# Fitting a minibinder to an Rrf2 family protein

How does a small protein grip a surface where charged, polar and greasy side chains sit side by side? This site on an Rrf2 family protein from Slackia mixes arginines, histidines and an aspartate with nonpolar patches. A binder has to cover the nonpolar parts while compensating any polar groups it takes away from water.

The target sequence: MELTRRTDYACRIIRAAYESKDEYVSVSEVAEKENIPYAFARSIQHDLVHAGLLKTVRGAKGGLTLACNPSNTTLLEVLEAVQGPIHMSPCAVDPGFCERCGECEFRGVWKRADSIMREYFDGITLEKLFEGDGAVG

The starting design, a helical minibinder of 77 residues: NNYLGMSKKEKIQLFKDLLDEFYDEMDEKGEKFSEEEYRGYMAIIIELGERLEASDDPEEMSAIVNRAREIVEEVKQ

The two are predicted to dock like this:
Amino acid sequence: MELTRRTDYACRIIRAAYESKDEYVSVSEVAEKENIPYAFARSIQHDLVHAGLLKTVRGAKGGLTLACNPSNTTLLEVLEAVQGPIHMSPCAVDPGFCERCGECEFRGVWKRADSIMREYFDGITLEKLFEGDGAVG
Amino acid sequence: NNYLGMSKKEKIQLFKDLLDEFYDEMDEKGEKFSEEEYRGYMAIIIELGERLEASDDPEEMSAIVNRAREIVEEVKQ
Repeated sequence: MELTRRTDYACRIIRAAYESKDEYVSVSEVAEKENIPYAFARSIQHDLVHAGLLKTVRGAKGGLTLACNPSNTTLLEVLEAVQGPIHMSPCAVDPGFCERCGECEFRGVWKRADSIMREYFDGITLEKLFEGDGAVG
Repeated sequence: NNYLGMSKKEKIQLFKDLLDEFYDEMDEKGEKFSEEEYRGYMAIIIELGERLEASDDPEEMSAIVNRAREIVEEVKQ
């Protein structure tokens, strides 16, 4: 599984919101600093707002800031907000994906792998991620 | 319309203002559009923005801004 360009940009935007503390930051300035195309950054901001991770104030002096508690919000929530459920194989989340799904020994393996991966990301709070090296292996 | 008299910087700012209108309308009208329609509009707008930033052709840039305005007007209806 590869990190999408959209997911990479989302992480950069979330970091910027976290580092602003409780101040609003311009999405235009974040996009410029992080070398993110503006329309792409706005699209990601919209997804993150609808997921409850960011909030915005519109207008000339508007911007974005965290709408979540970084000590209780996880990297998994950020990843799924922009790219959907994390999984190794479609057959792990879609029983109809493969003709042999009901009899396939591998489906259980993929489901366990998905669970391990999801547990890892869900154990990394935004606070731990941005304040130190506590979650990287 | 014709934005040829505007600088590249001015066209980019107008495009950003149009994106703000687009997202204001999408938030206001919530359930009017399917998720597929919404994602379709977003994909077009992202491509237009990337083309606008990369272009040095005044006619191409003007057409891009005009297309963005057409999308905003379409979403408002």

All structures and effects on binding here are computed, not measured. Each step alters the binder that is the running best and is judged against it. Target residues are labelled as such, and all others belong to the binder.

## 1. What do Lys16→Ile and Ser55→Thr do?

Prediction: Binding is expected to improve, and this becomes the running best. In helix 1, isoleucine keeps lysine's contact with target Tyr38 but gives up its hydrogen bond to target Ser28. Loop position 55 has no lasting contact with the target in either form. The contacts do not explain the gain.

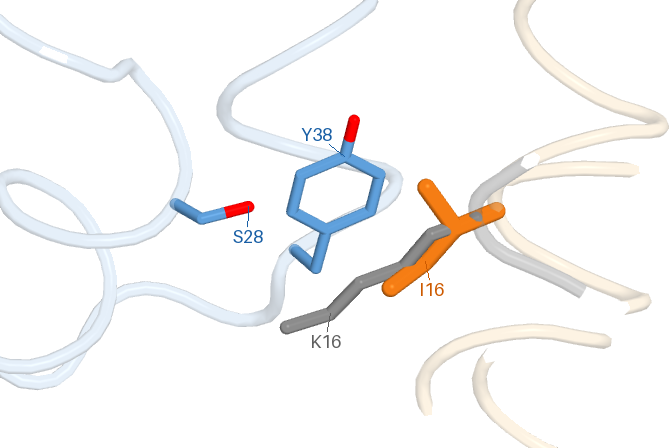
Lys16→Ile, with the old side chain in gray, the new one in orange, and target Ser28 and Tyr38 in blue. In every panel, a dashed line is a polar contact in that particular model; the description keeps to bonds found in a majority of the models.

## 2. How do Tyr38→Lys and Glu53→Asn fare?

Prediction: Predicted binding is far weaker, and the complex has no reliable structure. In helix 2, the binder's Tyr38 normally hydrogen-bonds to target His46 and Asp47. Glu53 rests on target Pro37 and hydrogen-bonds to the backbone of target Tyr38, which the shorter asparagine may not reach.

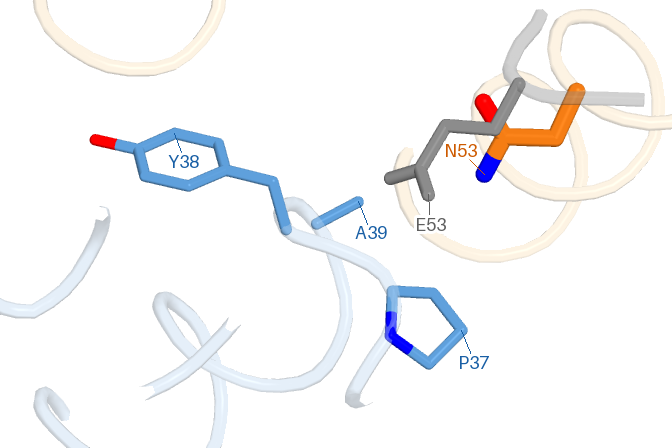
Glu53→Asn beside target Pro37, Tyr38 and Ala39.

## 3. What follows from Asp27→Leu and Glu50→Asp?

Prediction: The pair is predicted to be very harmful, leaving the binder's placement uncertain. Leucine cannot make the hydrogen bonds that Asp27, in helix 1, forms with target His46 and His50. In helix 2, shortening Glu50 may strain its salt bridge to target Arg5.

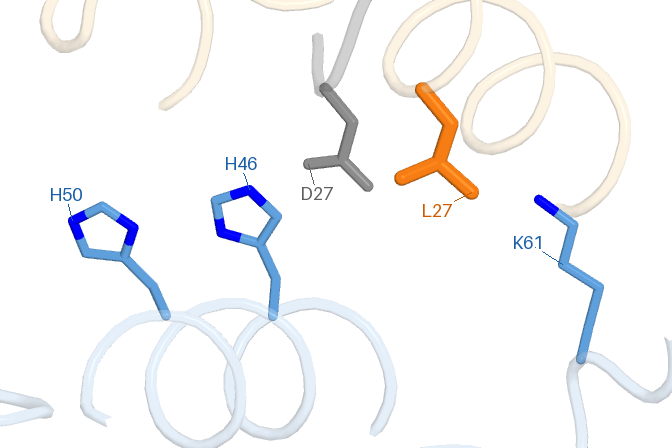
Asp27→Leu with target His46, His50 and Lys61.

## 4. What about Asp20→Pro and Arg39→Gln?

Prediction: These changes are predicted to impair binding severely, and no dependable complex emerges. They remove the charges that pair Asp20 with target Arg42 and Arg39, in helix 2, with target Asp47. Proline also lacks the backbone NH that a helix uses for hydrogen bonding, so it may distort helix 1.

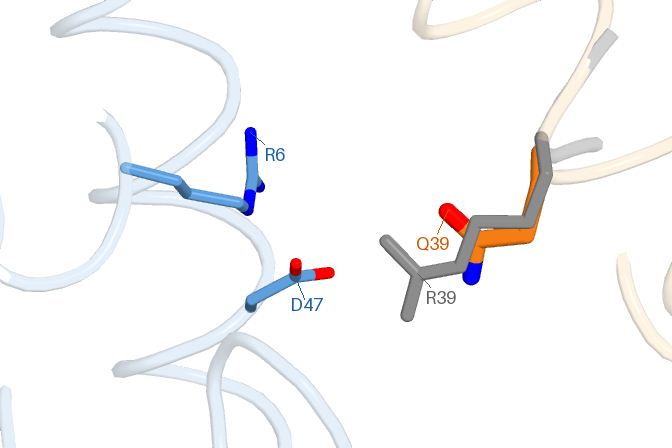
Arg39→Gln near target Arg6 and Asp47, with the variant superimposed on the earlier design's pose.

## 5. Where do Ile16→Lys and Ile45→Asp lead?

Prediction: Predicted binding is stronger, and both changes are kept. The restored lysine still lies against target Tyr38, while position 45 in helix 2 only grazes target Ala39, before and after.

Elsewhere, Asp20 gains a hydrogen bond to target Tyr38 and Tyr23 gains one to the backbone of target Ser43, while Asp27 loses its bonds to the target histidines. Neither change can be credited alone.

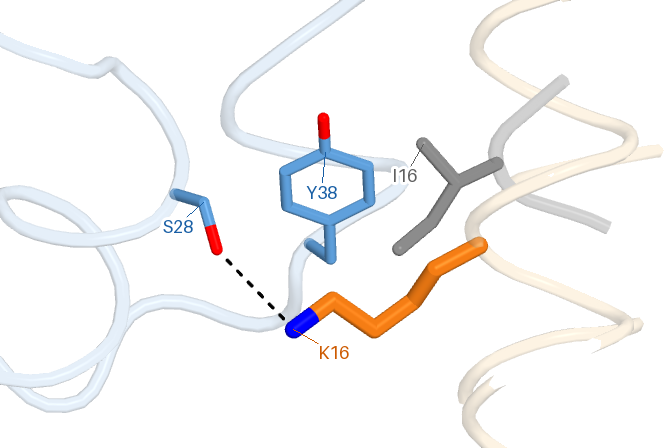
Ile16→Lys beside target Ser28 and Tyr38.

## 6. What happens with Tyr23→Ser and Met42→His?

Prediction: Binding is expected to be much weaker. From helix 1, Tyr23 covers target Arg42 and Ser43, whereas the small serine scarcely reaches that arginine. In helix 2, histidine trades methionine's contact with target His46 for target Arg42 and Ser43, and the Arg39 salt bridge disappears. Histidine may be a poor filler for the space the tyrosine leaves.

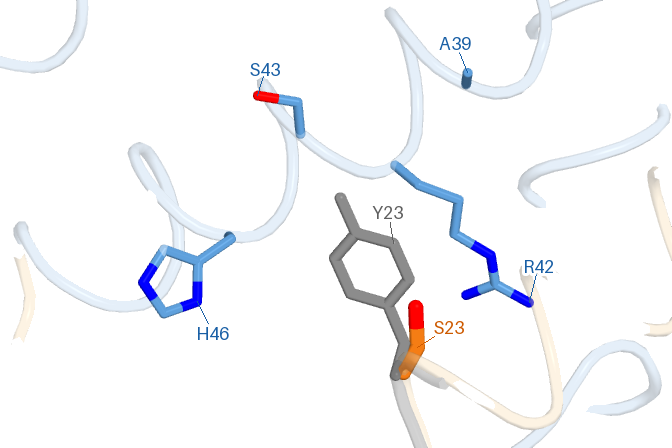
Tyr23→Ser among target Ala39, Arg42, Ser43 and His46.

## 7. How does the design respond to Leu19→Gly and Asp24→Lys?

Prediction: The changes are predicted to impair binding greatly, with no trustworthy bound arrangement. Both are in helix 1. Glycine removes the side chain that covers target Tyr38 and Ala39, and it tends to loosen helices. Lysine reverses the charge at a position that touches target Gly59. Either could be responsible.

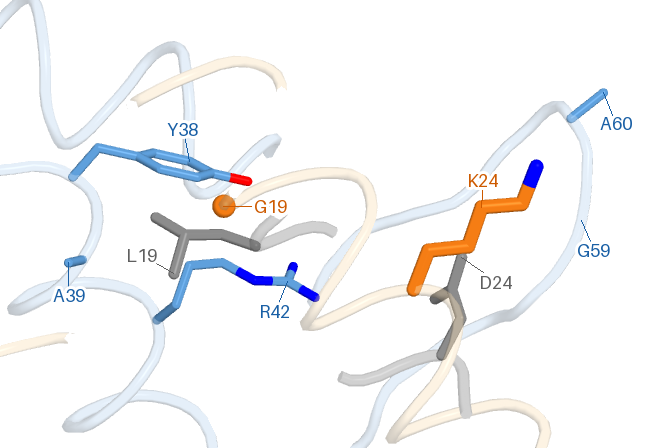
Leu19→Gly and Asp24→Lys with target Tyr38, Ala39, Arg42, Gly59 and Ala60.

## 8. What do Met26→Tyr and Arg67→Glu do?

Prediction: The pair is predicted to be harmless but no real help, so it is not kept. Tyr26 in helix 1 leans on target His46, as methionine does, and position 67 in helix 3 has no stable target contact. Asp27 regains a hydrogen bond to target His46 while Asp20 loses its bond to target Tyr38, so gains and losses may cancel.

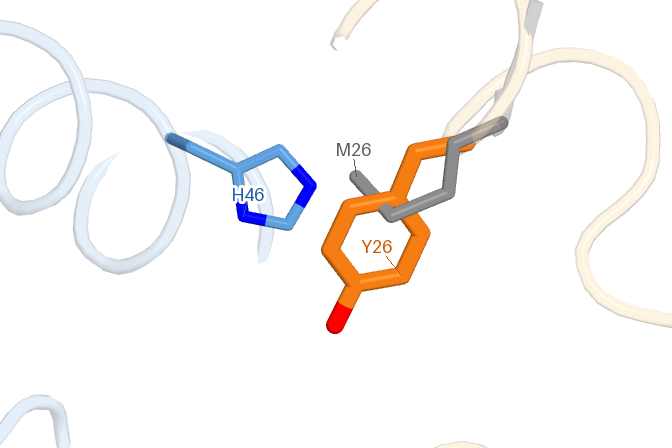
Met26→Tyr at target His46, with the old binder superimposed on the new pose.

## 9. How do Tyr38→Lys and Met61→Leu fare?

Prediction: Predicted binding is about the same, and the running best stands. The binder's Tyr38 now has no persistent target contact, and lysine only brushes target His46. Position 61 in helix 3 stays out of the interface. This tolerance casts suspicion on Glu53→Asn in step 2, although the tyrosine is more engaged in that earlier design.

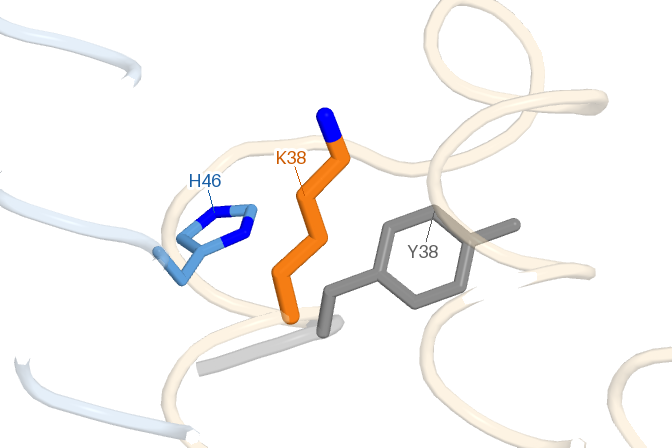
The binder's Tyr38→Lys near target His46.

## 10. What follows from Asp45→Met and Glu50→Trp?

Prediction: Together they are predicted to impair binding. Position 45 still just skims target Ala39. Tryptophan forfeits the salt bridge from Glu50 to target Arg5 and finds no lasting contact in return, making the lost charge pair the likelier cause.

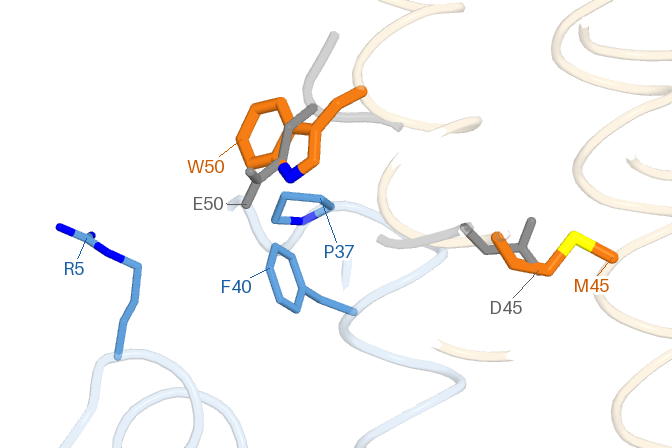
Glu50→Trp and Asp45→Met with target Arg5, Pro37 and Phe40.

## 11. What about Leu19→Tyr and Glu28→Ala?

Prediction: Modelled binding is far weaker, and the binder cannot be placed with confidence. Glu28 in helix 1 makes only glancing contact with target Arg58, but Leu19 sits against target Tyr38 and Ala39. Taken with step 7, this suggests that position 19 suits a medium-sized nonpolar side chain, though neither step isolates it.

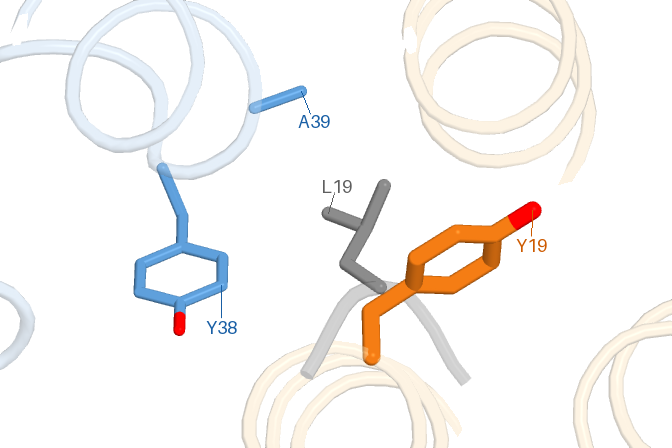
Leu19→Tyr beside target Tyr38 and Ala39.

## 12. Where do Asp20→Glu and Met26→Tyr lead?

Prediction: The pair is predicted to be helpful and joins the running best. Glutamate, one methylene longer, keeps the salt bridge to target Arg42 and now also lies against that side chain, giving up aspartate's contacts with target Tyr38. Tyr26 takes over methionine's contact with target His46, which Tyr23 and Asp27 also engage again, and Phe15 meets target Ala39.

Because Met26→Tyr is part of the neutral pair in step 8, glutamate's extra reach is a plausible explanation, but the changes may work together.

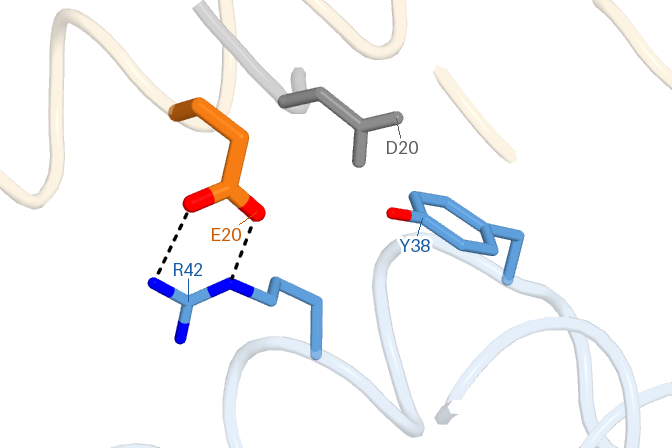
Asp20→Glu with target Tyr38 and Arg42.

## 13. What happens with Gln13→Glu and Gly49→Ala?

Prediction: Predicted binding weakens sharply. Position 13 in helix 1 has no stable target contact, and position 49 in helix 2 hardly meets target Ala39 in either form. Yet Phe15 loses target Ala39, Ile46 loses target Ser43, and Lys16 loses its hydrogen bond to target Ser28. The added methyl may nudge the helices, but the cause is unclear.

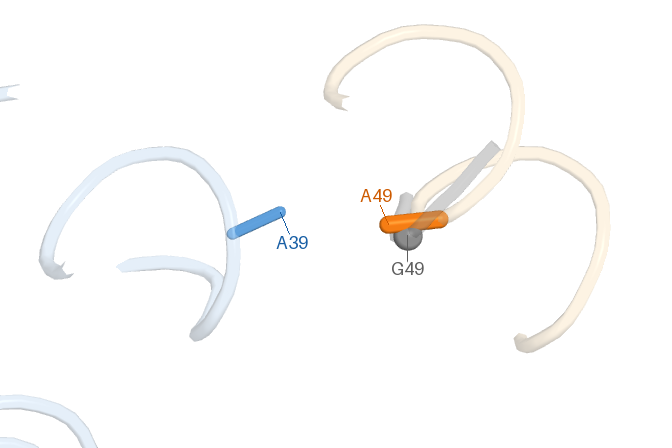
Gly49→Ala near target Ala39.

## 14. What do Glu20→Asp and Thr55→Ser do?

Prediction: These reversions are predicted to be very harmful. Aspartate retains the salt bridge to target Arg42 but swaps close packing against it for a hydrogen bond to target Tyr38. Hydrogen bonds from Lys16 and Asp27 are also lost. Position 55 remains out of contact, which points tentatively to position 20.

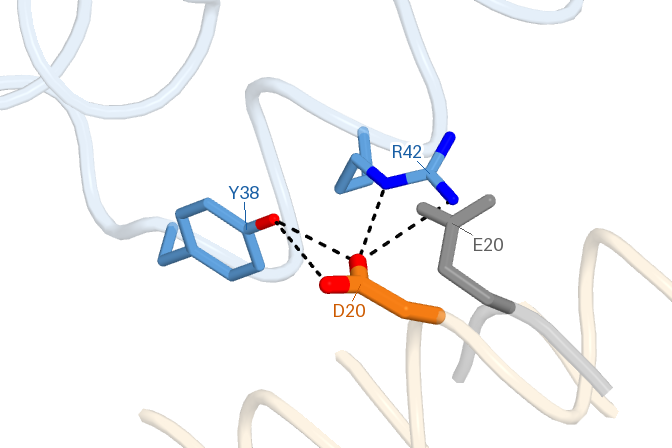
Glu20→Asp with target Tyr38 and Arg42.

## 15. How do Glu20→Asp and Gly49→Asp fare?

Prediction: Binding is predicted to be much weaker. Asp49 adds hydrogen bonds to the backbone of target Tyr38 and Ala39, but position 20 no longer nestles against target Arg42, and Phe15 leaves target Ala39. The new bonds may not repay those losses and the cost of stripping water from a carboxylate.

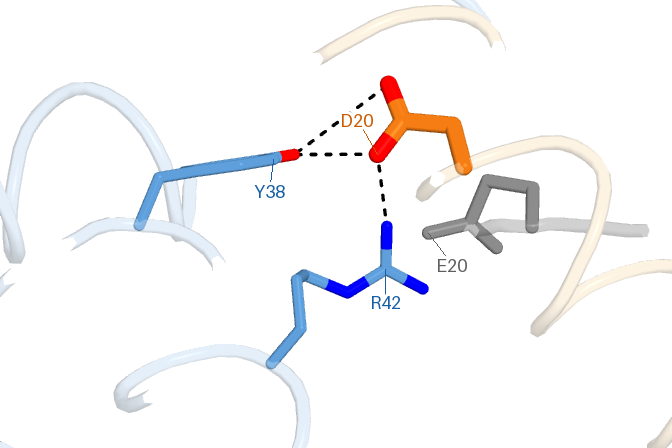
Glu20→Asp beside target Tyr38 and Arg42.

## 16. What follows from Glu20→Asp and Ala63→Glu?

Prediction: The changes are predicted to impair binding heavily. Position 63 in helix 3 does not engage the target either way. Asp20 again keeps the salt bridge without the packing on target Arg42, and Met42 slips off target Ser43. With so little else altered, the case for glutamate's length grows.

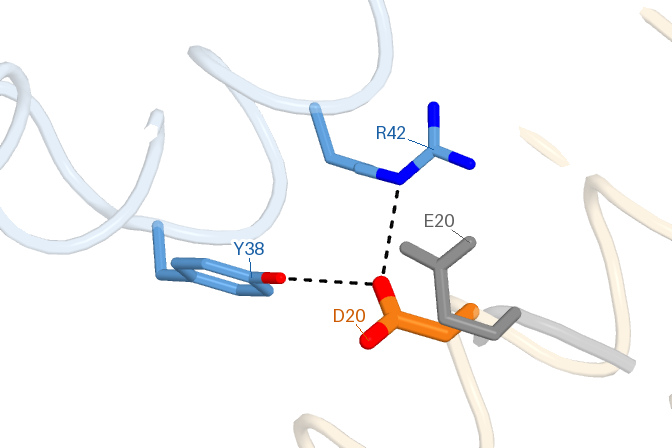
Glu20→Asp near target Tyr38 and Arg42.

## 17. What about Arg39→Asn and Glu50→Leu?

Prediction: Computed binding is weaker. Leucine preserves the contact with target Pro37, but the salt bridges from Glu50 to target Arg5 and from Arg39 to target Asp47 are gone. Removing the positive charge near target Arg6 apparently does not compensate, even with the binder's Tyr38 hydrogen-bonding to target His46 and Asp47 again.

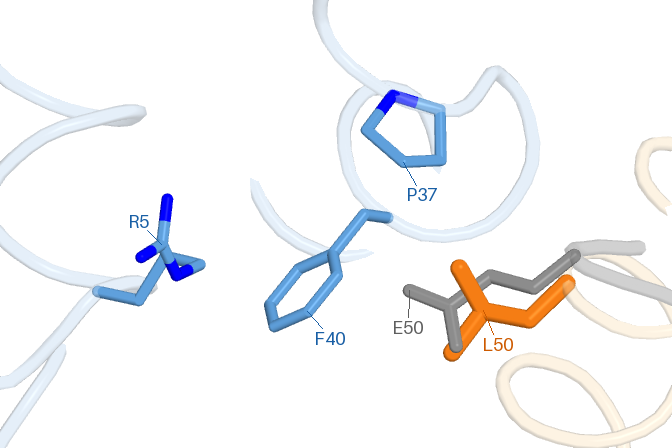
Glu50→Leu with target Arg5, Pro37 and Phe40.

## 18. How does the design respond to Glu20→Asp and Met42→Asp?

Prediction: This pair is predicted to be strongly harmful. Asp42 replaces methionine's packing against target Ser43 with a hydrogen bond, and burying its charge may be costly. However, Asp20 again loses its snug fit with target Arg42, and that reversion accompanies other large setbacks, so the share due to Asp42 is unknown.

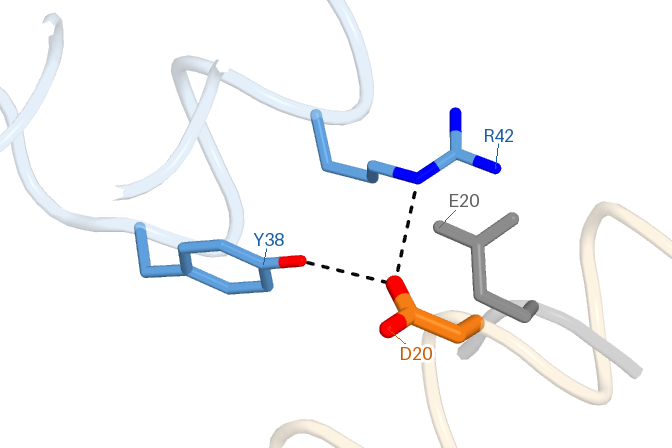
Glu20→Asp alongside target Tyr38 and Arg42.

## 19. Where do Arg39→Lys and Ile46→Val lead?

Prediction: Predicted binding is far weaker. Lysine keeps the positive charge but not the salt bridge to target Asp47. Valine, a carbon smaller than isoleucine, still reaches from helix 2 to target Phe40 but no longer to target Ser43. Both changes are conservative, yet each seems to fall short of a partner.

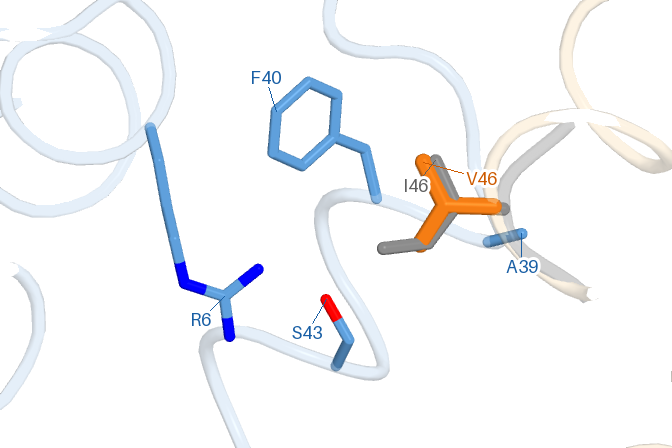
Ile46→Val among target Arg6, Ala39, Phe40 and Ser43.

## What this target wants from a binder

The overall best is the design from step 12, with much stronger predicted binding than the start. It carries Asp20→Glu, Met26→Tyr, Ile45→Asp and Ser55→Thr.

Its sequence: NNYLGMSKKEKIQLFKDLLEEFYDEYDEKGEKFSEEEYRGYMAIDIELGERLEATDDPEEMSAIVNRAREIVEEVKQ

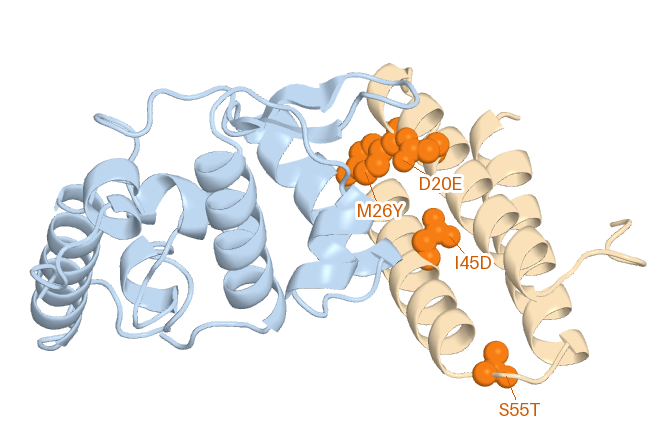
The final complex, with the target in pale blue, the binder in pale orange and side chains that differ from the start as orange spheres.

Because the changes come in pairs, preferences at single positions remain inferences. On helix 1, the predictions favor glutamate at position 20, long enough both to pair with target Arg42 and to lie against it. Nonpolar Phe15 and Leu19, with Lys16, cover the patch at target Tyr38 and Ala39. The aromatic Tyr23 spans target Arg42, Ser43 and His46, and tyrosine or methionine fits at position 26. Asp24 pairs with target Arg58, while Asp27 hydrogen-bonds to target His46 and His50.

On helix 2, they favor nonpolar Met42 and Ile46 over the patch at target Phe40 and Ser43, flanked by long charged side chains: Arg39 for target Asp47, Glu50 for target Arg5, and Glu53 for the backbone of target Tyr38.

The predictions argue against shortening these side chains, removing their salt bridges, putting proline or glycine into helix 1, or enlarging Leu19 or Gly49. At this site, a matching charge appears most useful when the side chain also has the length and shape to fit its partner.